Side-chain replacements in an antibody Fv against L-dopachrome isomerase

The target is L-dopachrome isomerase from Clostridia: MPFINVKISENLSDTQVDNIKSRLGKAISLIPGKSEAWLMVNIQDNCKLYFKGTNDKPTAFTDVSIFGSAAKSDCENLTAAVCDILSEEASVPSDRSYVKFKFSDKWGYDGYMF

The starting Fv, with its heavy chain (HC) and light chain (LC) each numbered sequentially: VH: DVQLQESGPGLVKPSQSLSLTCSVTGYSIKRAAKQNWIRQFPGNKLEWMGYIYIRDVTGYNPSLKNRVSITRDTSKNQFFLKLNSVTAEDTARYYCTRDDTAIDYWGQGTLVTVSA VL: DIVMTQSQKFMSTSVGDRVSITCKASQNVSTFVAWYQQKPGQSPKLLIYSASRRHTGVPDRFTGSGSGTDFTLTINNMKSEDLADYFCQQSFDGLLTFGAGTKLELK

Structure prediction before any mutation:
């Protein structure tokens, strides 16, 4: 049960949003036991993102929430995929892209807990 | 334009290893898209063999019982198939492909015959 | 694991007809189904992805539908150039599995 929340400074077309969503869907399997079947993706464009005090270059912050845990090496693989996808689809330089992971053992769905 | 081209020996003896190369033009294989090997048997059945993805992450078809390995050389923009301990049942047309949102590019395929 | 079943191995049809090719998954695969066309002597070509989305350049007479276990590729206004093998494929949980194919013949 993963959630990927993408915040991007750039304005994105519907095609760019769809491509990012689909490619993130393929990438989530880099975390063992996760798949697009239970993935939620949010893509928020036109964010007022400042990094190192400036907002004059494309910038992104991606939150990845994972039910359970993952090895650091798996997180490194997913970070590389997220940065590559946002670089290609949204022109965000990888050195202006943060990817943050949060793990939880408390995750609800359909009125119940996993 | 995106192109994938398979190359390698067309004839392999039983119990030996099958080795194929996919040469890619039109995009970098470093890109976060899966590079697959897929084979098509006589009678047209398609079987996915495995992929190589970003940071050399691989995934393989369990039915191949660890006989398969996929590697790449990003400096040459090439990726490779090795299939060990082949039998006549491995006779097929072998395709290399790109899987971005689905398998949107296929090579021409190369026929590999396994025969004594 | 997941088996994709195309129950019709051969289908005969006429130009101008509406043709429906079915594919059944052995378990729920949501919308993670693609369809491929393969003409004699050629590599497969992507037609439909995500169950219902046309790939760039695919004529609008090709439509995909379904979710869960039952999927359909429909060809409206069948043309002679549509003579081919058609394969469904699932991508649920990262394994790729193909149907055995349906050969479309003009009569």
């Amino acid at each position: 049960m993963p959630f990927i929340n993408v915040k991007i400074s750039e304005n994105l077309s519907d095609t760019q949003v769809d491509n990012i969503k689909s490619r993130l869907g393929k990438a989530i399997s880099l975390i063992p036991g996760k798949s697009e079947a239970w993935l939620m993706v949010n893509i928020q464009d036109n964010c007022k993102l400042y990094f190192k005090g400036t907002n004059d270059k494309p910038t992104a912050f991606t939150d990845v929430s994972i039910f359970g845990s993952a090895a650091k090496s798996d997180c490194e693989n997913l970070t590389a995929a997220v940065c590559d996808i946002l670089s290609e689809e949204a022109s965000v330089p990888s050195d202006r892209s943060y990817v943050k992971f949060k793990f939880s053992d408390k995750w609800g769905y359909d009125g119940y807990m996993f | 334009d995106v192109q994938l081209q398979e190359s390698g020996p067309g004839l392999v003896k039983p119990s030996q290893s099958l080795s194929l190369t996919c040469s890619v033009t039109g995009y970098s294989i470093k890109r976060a898209a899966k590079q697959n090997w897929i084979r098509q048997f006589p009678g047209n059945k398609l079987e996915w063999m495995g992929y190589i993805y970003i940071r050399d992450v691989t995934g393989y078809n369990p039915s191949l019982k660890n006989r398969v390995s996929i590697t790449r050389d990003t400096s040459k923009n090439q990726f490779f198939l090795k299939l060990n301990s082949v039998t006549a049942e491995d006779t097929a047309r072998y395709y290399c492909t790109r899987d971005d949102t689905a398998i949107d590019y296929w090579g021409q395929g190369t026929l590999v015959t396994v025969s004594a | 694991d997941i088996v994709m079943t195309q129950s019709q191995k051969f289908m005969s049809t006429s130009v101008g007809d509406r043709v429906s090719i079915t594919c059944k998954a052995s378990q729920n695969v949501s919308t993670f189904v693609a369809w491929y066309q393969q003409k004699p002597g050629q590599s497969p070509k992507l037609l439909i992805y995500s169950a219902s989305r046309r790939h760039t350049g695919v004529p609008d007479r090709f439509t995909g539908s379904g979710s869960g276990t039952d999927f359909t590729l429909t060809i409206n206004n069948m043309k002679s150039e549509d003579l081919a093998d058609y394969f469904c494929q699932q991508s649920f949980d990262g394994l790729l599995t193909f149907g055995a194919g349906t050969k479309l013949e003009l009569k």

Every structure and outcome here is computed by a model, and none is measured in an assay.

Round 1. What does HC D99T, in CDR-H3, do to the starting design?

Prediction: It comes out far behind. HC Asp99 forms a salt bridge with the target's Lys26, and with threonine the model finds no reliable binding arrangement. A neutral hydroxyl probably cannot stand in for the carboxylate beside this lysine.

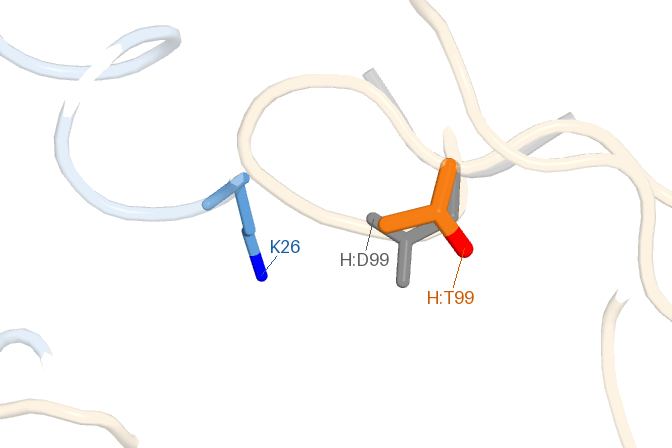
HC D99T overlaid on the earlier pose near Lys26, with the old side chain gray, the new one orange and target residues blue. These views use one predicted model apiece and draw its polar contacts as dashes; some don't hold up in repeat predictions, and the text doesn't count them.

Round 2. How does HC R31K, in CDR-H1, compare?

Prediction: The calculation strongly disfavors it. HC Arg31 lies against the target's Glu88 and pairs with its charge, despite the target's positive Arg23 nearby. Lysine keeps the charge but yields no dependable pose, suggesting that arginine's reach or its broad guanidinium group matters.

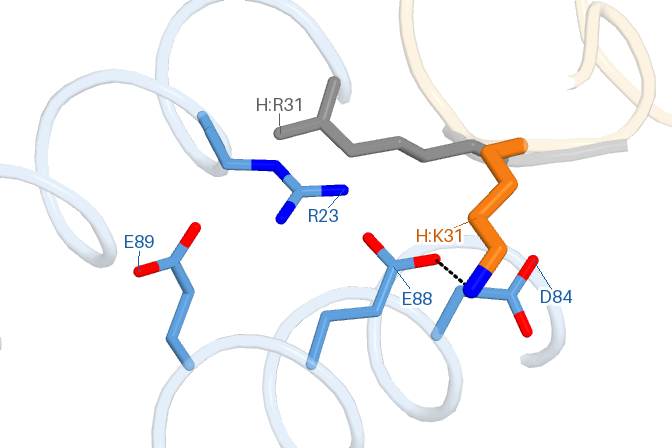
HC R31K with the target's Arg23, Asp84, Glu88 and Glu89.

Round 3. What about the same exchange in CDR-L2, LC R53K?

Prediction: Affinity is expected to stay about the same. Both side chains form a salt bridge with the target's Asp18, though lysine also sits near the like charge of the target's Lys21. Either positive group seems adequate, and the starting design remains the incumbent.

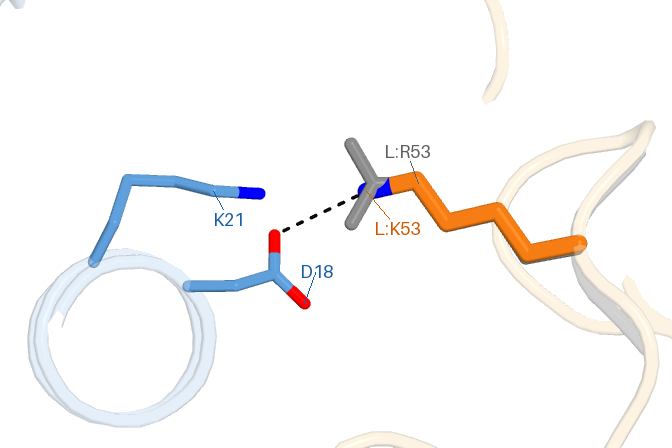
LC R53K with the target's Asp18 and Lys21.

Round 4. What follows from HC Y53R, in CDR-H2?

Prediction: The modelled interaction gets much weaker. HC Tyr53 rests on the target's Ala27 and Leu30, a nonpolar patch of helix, whereas the arginine variant cannot be placed with confidence. A charged group is plausibly a poor match for that surface.

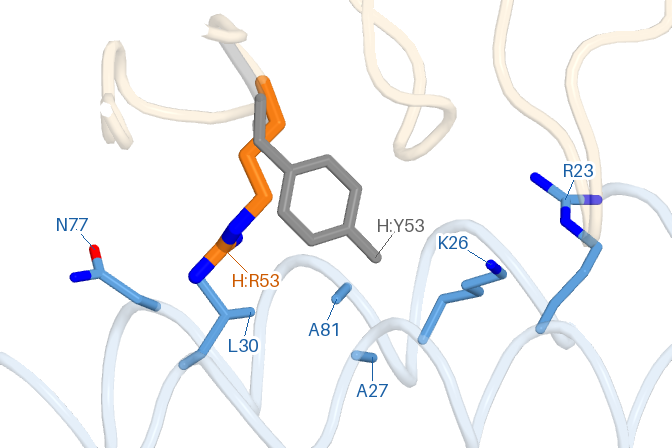
HC Y53R overlaid on the earlier pose, with the target's Arg23, Lys26, Ala27, Leu30, Asn77 and Ala81.

Round 5. And an uncharged replacement there, HC Y53N?

Prediction: This is expected to be a much weaker binder, again with no trustworthy pose. Asparagine is small and polar, so it probably cannot cover the target's Ala27 and Leu30 as the ring does.

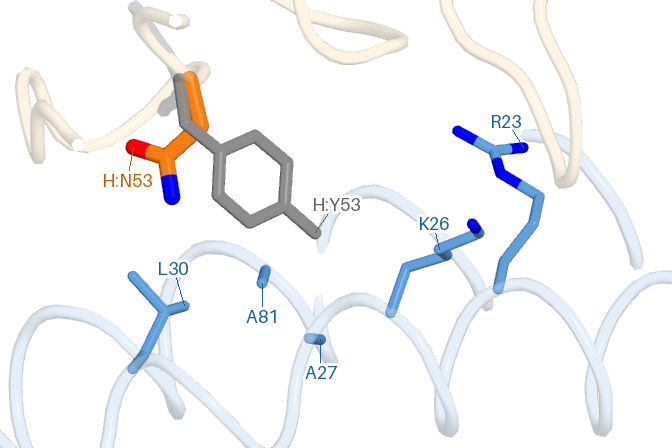
HC Y53N overlaid on the earlier pose, with the target's Arg23, Lys26, Ala27, Leu30 and Ala81.

Round 6. Back in CDR-H1, how does HC R31S fare?

Prediction: It falls far behind the incumbent, and the model settles on no clear complex. Serine has neither the length nor the charge to reproduce arginine's salt bridge with the target's Glu88.

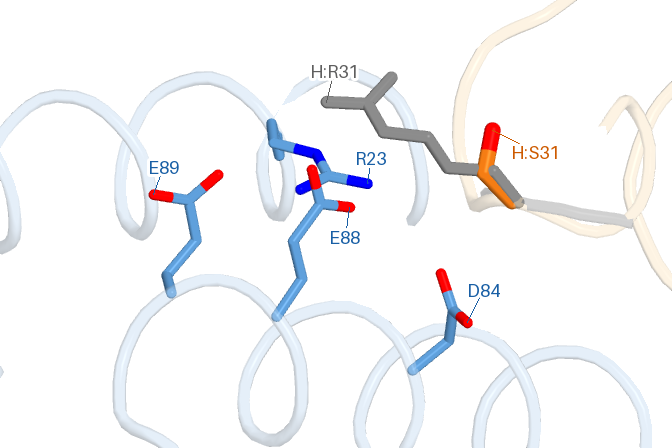
HC R31S overlaid on the earlier pose, with the target's Arg23, Asp84, Glu88 and Glu89.

Round 7. What happens when HC R31D reverses the charge?

Prediction: The replacement is expected to reduce affinity sharply, and no reliable pose emerges. Aspartate might seem to suit the target's Arg23, but it would also face Glu88, likely turning an attraction into a repulsion.

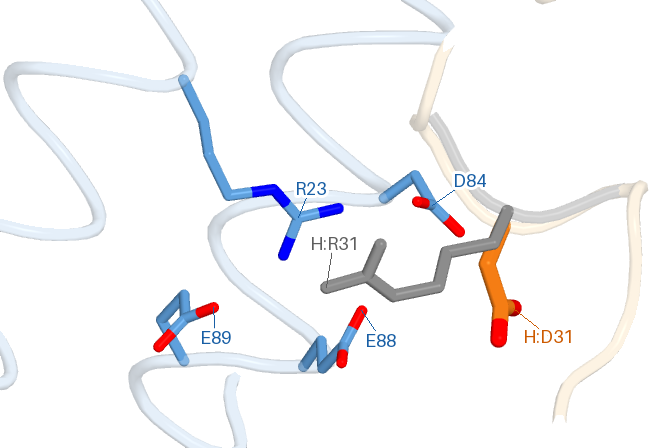
HC R31D overlaid on the earlier pose, with the target's Arg23, Asp84, Glu88 and Glu89.

Round 8. Where does the neutral amide of HC R31N leave the design?

Prediction: It is heavily disfavored, with its placement uncertain. An amide can donate hydrogen bonds but cannot form a salt bridge with the target's Glu88. The replacements so far suggest that this site needs arginine's charge and shape together.

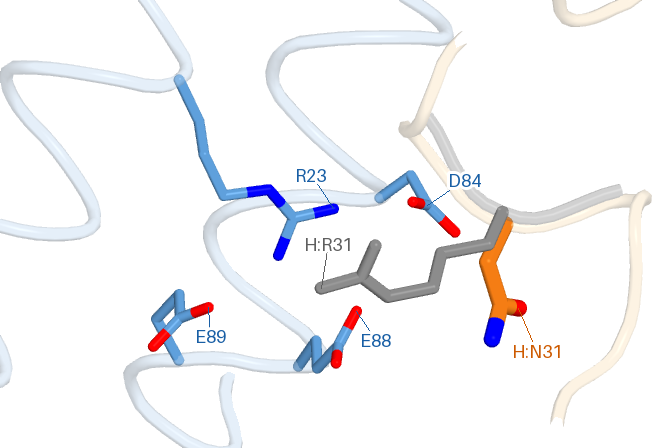
HC R31N overlaid on the earlier pose, with the target's Arg23, Asp84, Glu88 and Glu89.

Round 9. What is the effect of HC D100L, in CDR-H3?

Prediction: It comes out ahead and becomes the incumbent. HC Asp100 forms a salt bridge with the target's Arg23, while leucine nestles against that residue instead. Elsewhere, HC Arg55 loses its hydrogen bond to the target's Asn77. Arginine has a long hydrocarbon stem, and covering it may be worth more here than pairing with its charge.

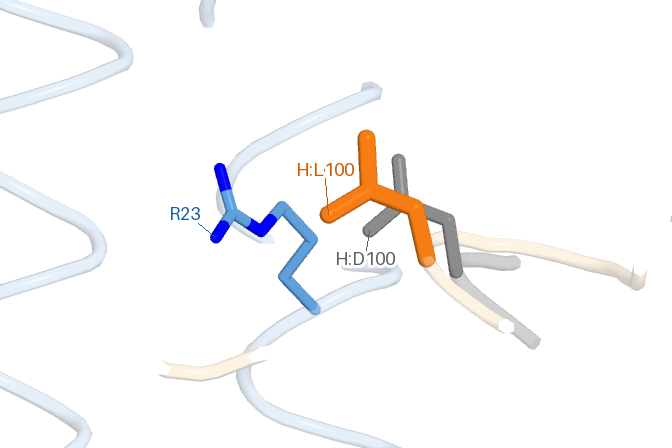
HC D100L with the target's Arg23.

Round 10. How does the new incumbent respond to LC F32K, in CDR-L1?

Prediction: The modelled interaction weakens greatly. LC Phe32 leans on Glu36 in a target loop. Lysine could in principle pair with that glutamate, yet no convincing pose results, so the ring's flat surface is probably what counts.

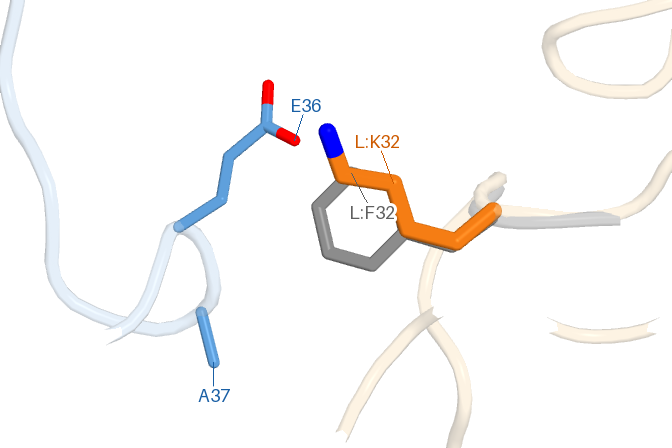
LC F32K overlaid on the earlier pose, with the target's Glu36 and Ala37.

Round 11. What does LC F92V do in CDR-L3?

Prediction: The calculation favors it, and it is carried forward. LC Phe92 sits against the target's Ala37, whereas valine only grazes Ser35, Glu36 and Ala37. Lighter contact does not explain the gain, although a smaller side chain may fit more easily beside this loop.

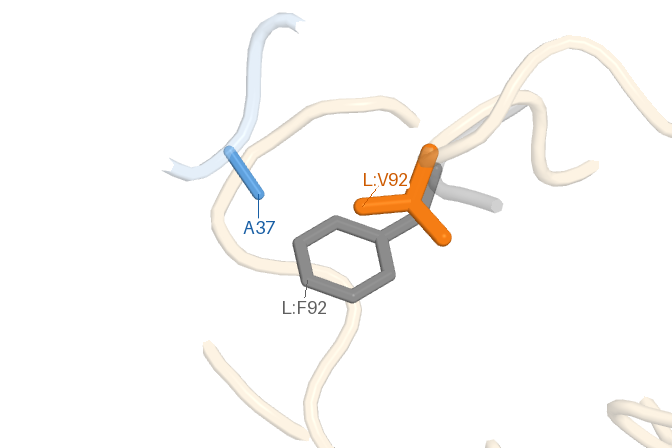
LC F92V with the target's Ala37.

Round 12. Does HC D104E, in CDR-H3, make a difference?

Prediction: It finishes about level, so the incumbent stays. Neither acid makes lasting contact with the target, which may be why the extra methylene matters so little.

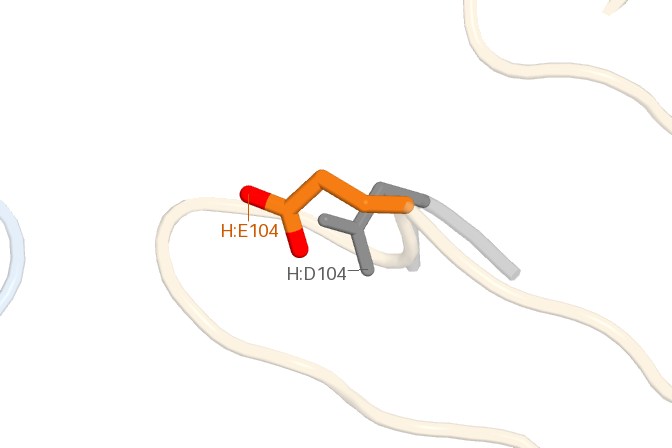
HC D104E, with no target residue close enough to draw.

Round 13. What comes of HC V57L, in CDR-H2?

Prediction: A far weaker binder is expected. Valine and leucine both touch the target's Leu30 and Asn77, so the contacts do not account for the drop. The space may suit a compact side chain that branches close to the backbone.

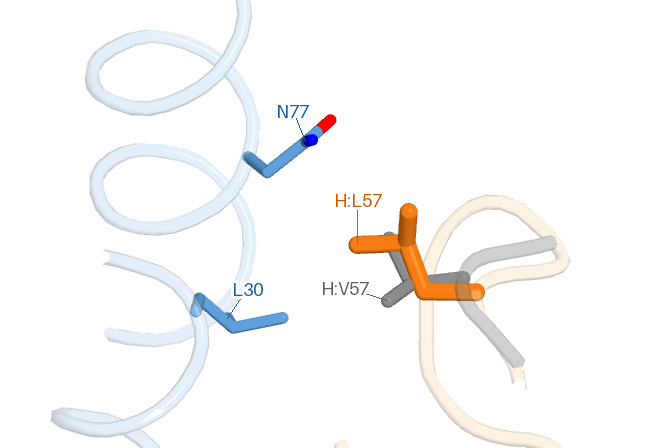
HC V57L with the target's Leu30 and Asn77.

Round 14. What happens when LC R53K is combined with LC S91D, in CDR-L3?

Prediction: The pair is expected to enhance affinity, and both enter the incumbent. LC Lys53 keeps arginine's contact and salt bridge with the target's Asp18, while coming near Lys21. LC Ser91 only brushes the target's Lys26, but aspartate presses against it and forms a salt bridge. Since R53K alone changes little in round 3, S91D is the likelier source of the gain, though that comparison uses an earlier design.

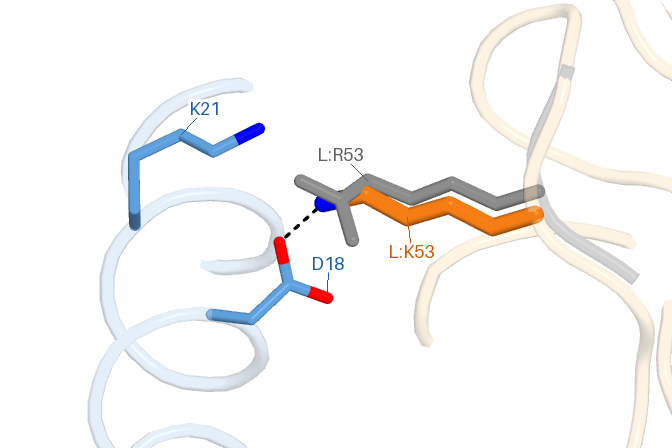
LC R53K with the target's Asp18 and Lys21.

Round 15. How does HC R31N fare on this incumbent?

Prediction: It comes out behind. HC Arg31 now forms salt bridges with the target's Asp84 and Glu88, whereas asparagine only touches and hydrogen-bonds to Glu88. Neighboring HC Ala32 also loses its contact and backbone hydrogen bond with Asp84. The setback is milder than in round 8, perhaps because the rest of the interface now holds the complex in place.

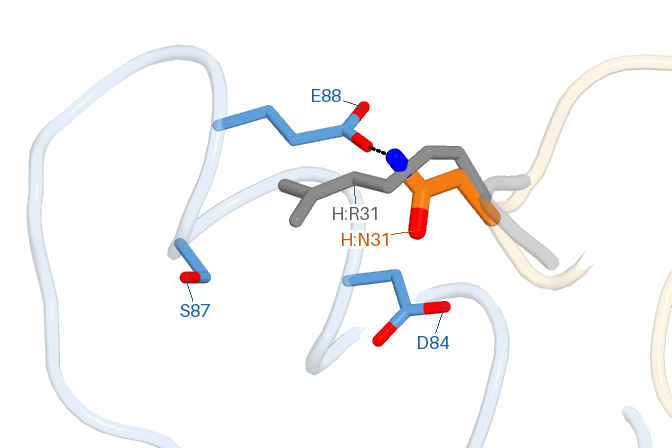
HC R31N with the target's Asp84, Ser87 and Glu88.

Round 16. What do HC L100Y and LC V92Y do together?

Prediction: The modelled interaction gets weaker. HC Tyr100 keeps leucine's contact with the target's Arg23 and reaches Glu88 with a hydrogen bond, while HC Ala32 gains contact with the target's Ile85. LC Tyr92 rests on the target's Ala37, as valine does in the incumbent. These added contacts do not explain the loss, and neither replacement can be singled out.

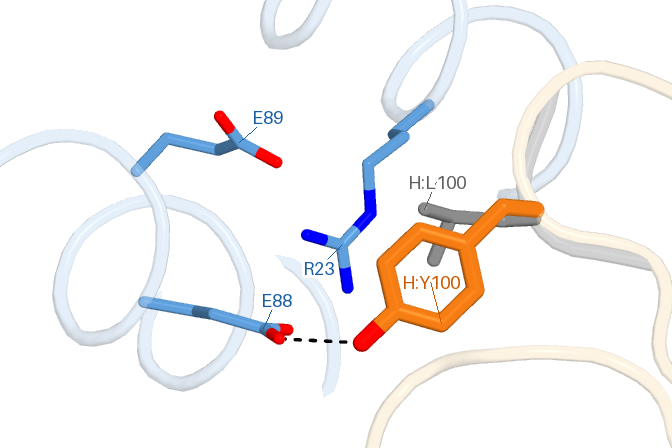
HC L100Y with the target's Arg23, Glu88 and Glu89.

Round 17. What about a nonpolar replacement in CDR-H2, HC Y53L?

Prediction: It is strongly disfavored. Leucine keeps tyrosine's contact with the target's Leu30 but loses Ala27, and HC Lys34 no longer hydrogen-bonds to the backbone of the target's Lys26. Taken with the arginine and asparagine results, this suggests that the site needs the breadth of a ring as well as nonpolar character.

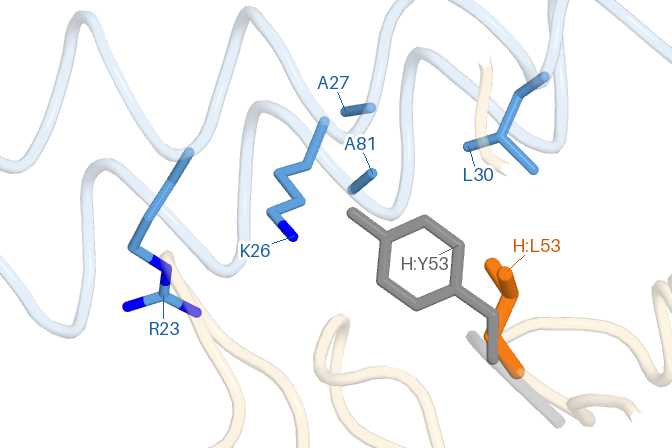
HC Y53L with the target's Arg23, Lys26, Ala27, Leu30 and Ala81.

The best design overall is the incumbent from round 14, carrying HC D100L and LC R53K, S91D and F92V. It is confidently modelled and comes out far ahead of the start in the prediction: VH: DVQLQESGPGLVKPSQSLSLTCSVTGYSIKRAAKQNWIRQFPGNKLEWMGYIYIRDVTGYNPSLKNRVSITRDTSKNQFFLKLNSVTAEDTARYYCTRDLTAIDYWGQGTLVTVSA VL: DIVMTQSQKFMSTSVGDRVSITCKASQNVSTFVAWYQQKPGQSPKLLIYSASKRHTGVPDRFTGSGSGTDFTLTINNMKSEDLADYFCQQDVDGLLTFGAGTKLELK

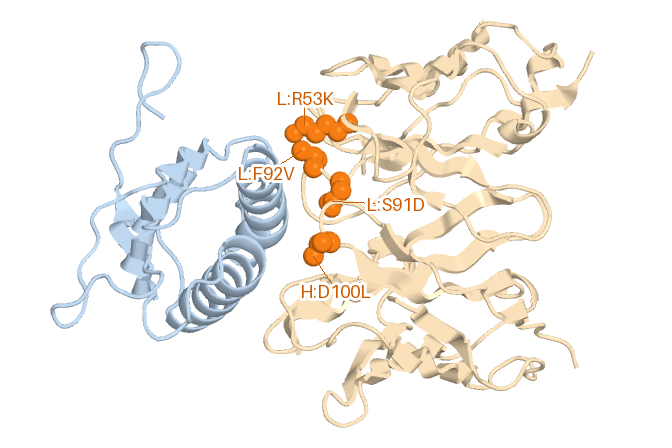
The final complex, with the target pale blue, the binder pale orange and the changed side chains as orange spheres.

What, then, does this target want from a binder? On its mostly helical surface, the predictions favor arginine at HC 31 for the target's Asp84 and Glu88, and aspartates at HC 99 and probably LC 91 for its Lys26. Either arginine or lysine serves at LC 53, opposite the target's Asp18.

For packing, they favor tyrosine at HC 53 across the target's Ala27 and Leu30, valine at HC 57 by Leu30 and Asn77, and leucine at HC 100 along Arg23. At the target's loop, they favor phenylalanine at LC 32 against Glu36 and the smaller valine at LC 92 by Ala37. HC Ala32, Lys34, Ile54, Arg55 and Thr101 also contact the target, but remain untested.

The calculations argue against replacing HC Arg31, Tyr53 or Asp99, lengthening HC Val57, putting lysine at LC 32, or introducing tyrosines at HC 100 and LC 92 together. They also caution that neither an opposite charge nor an added contact ensures stronger predicted binding.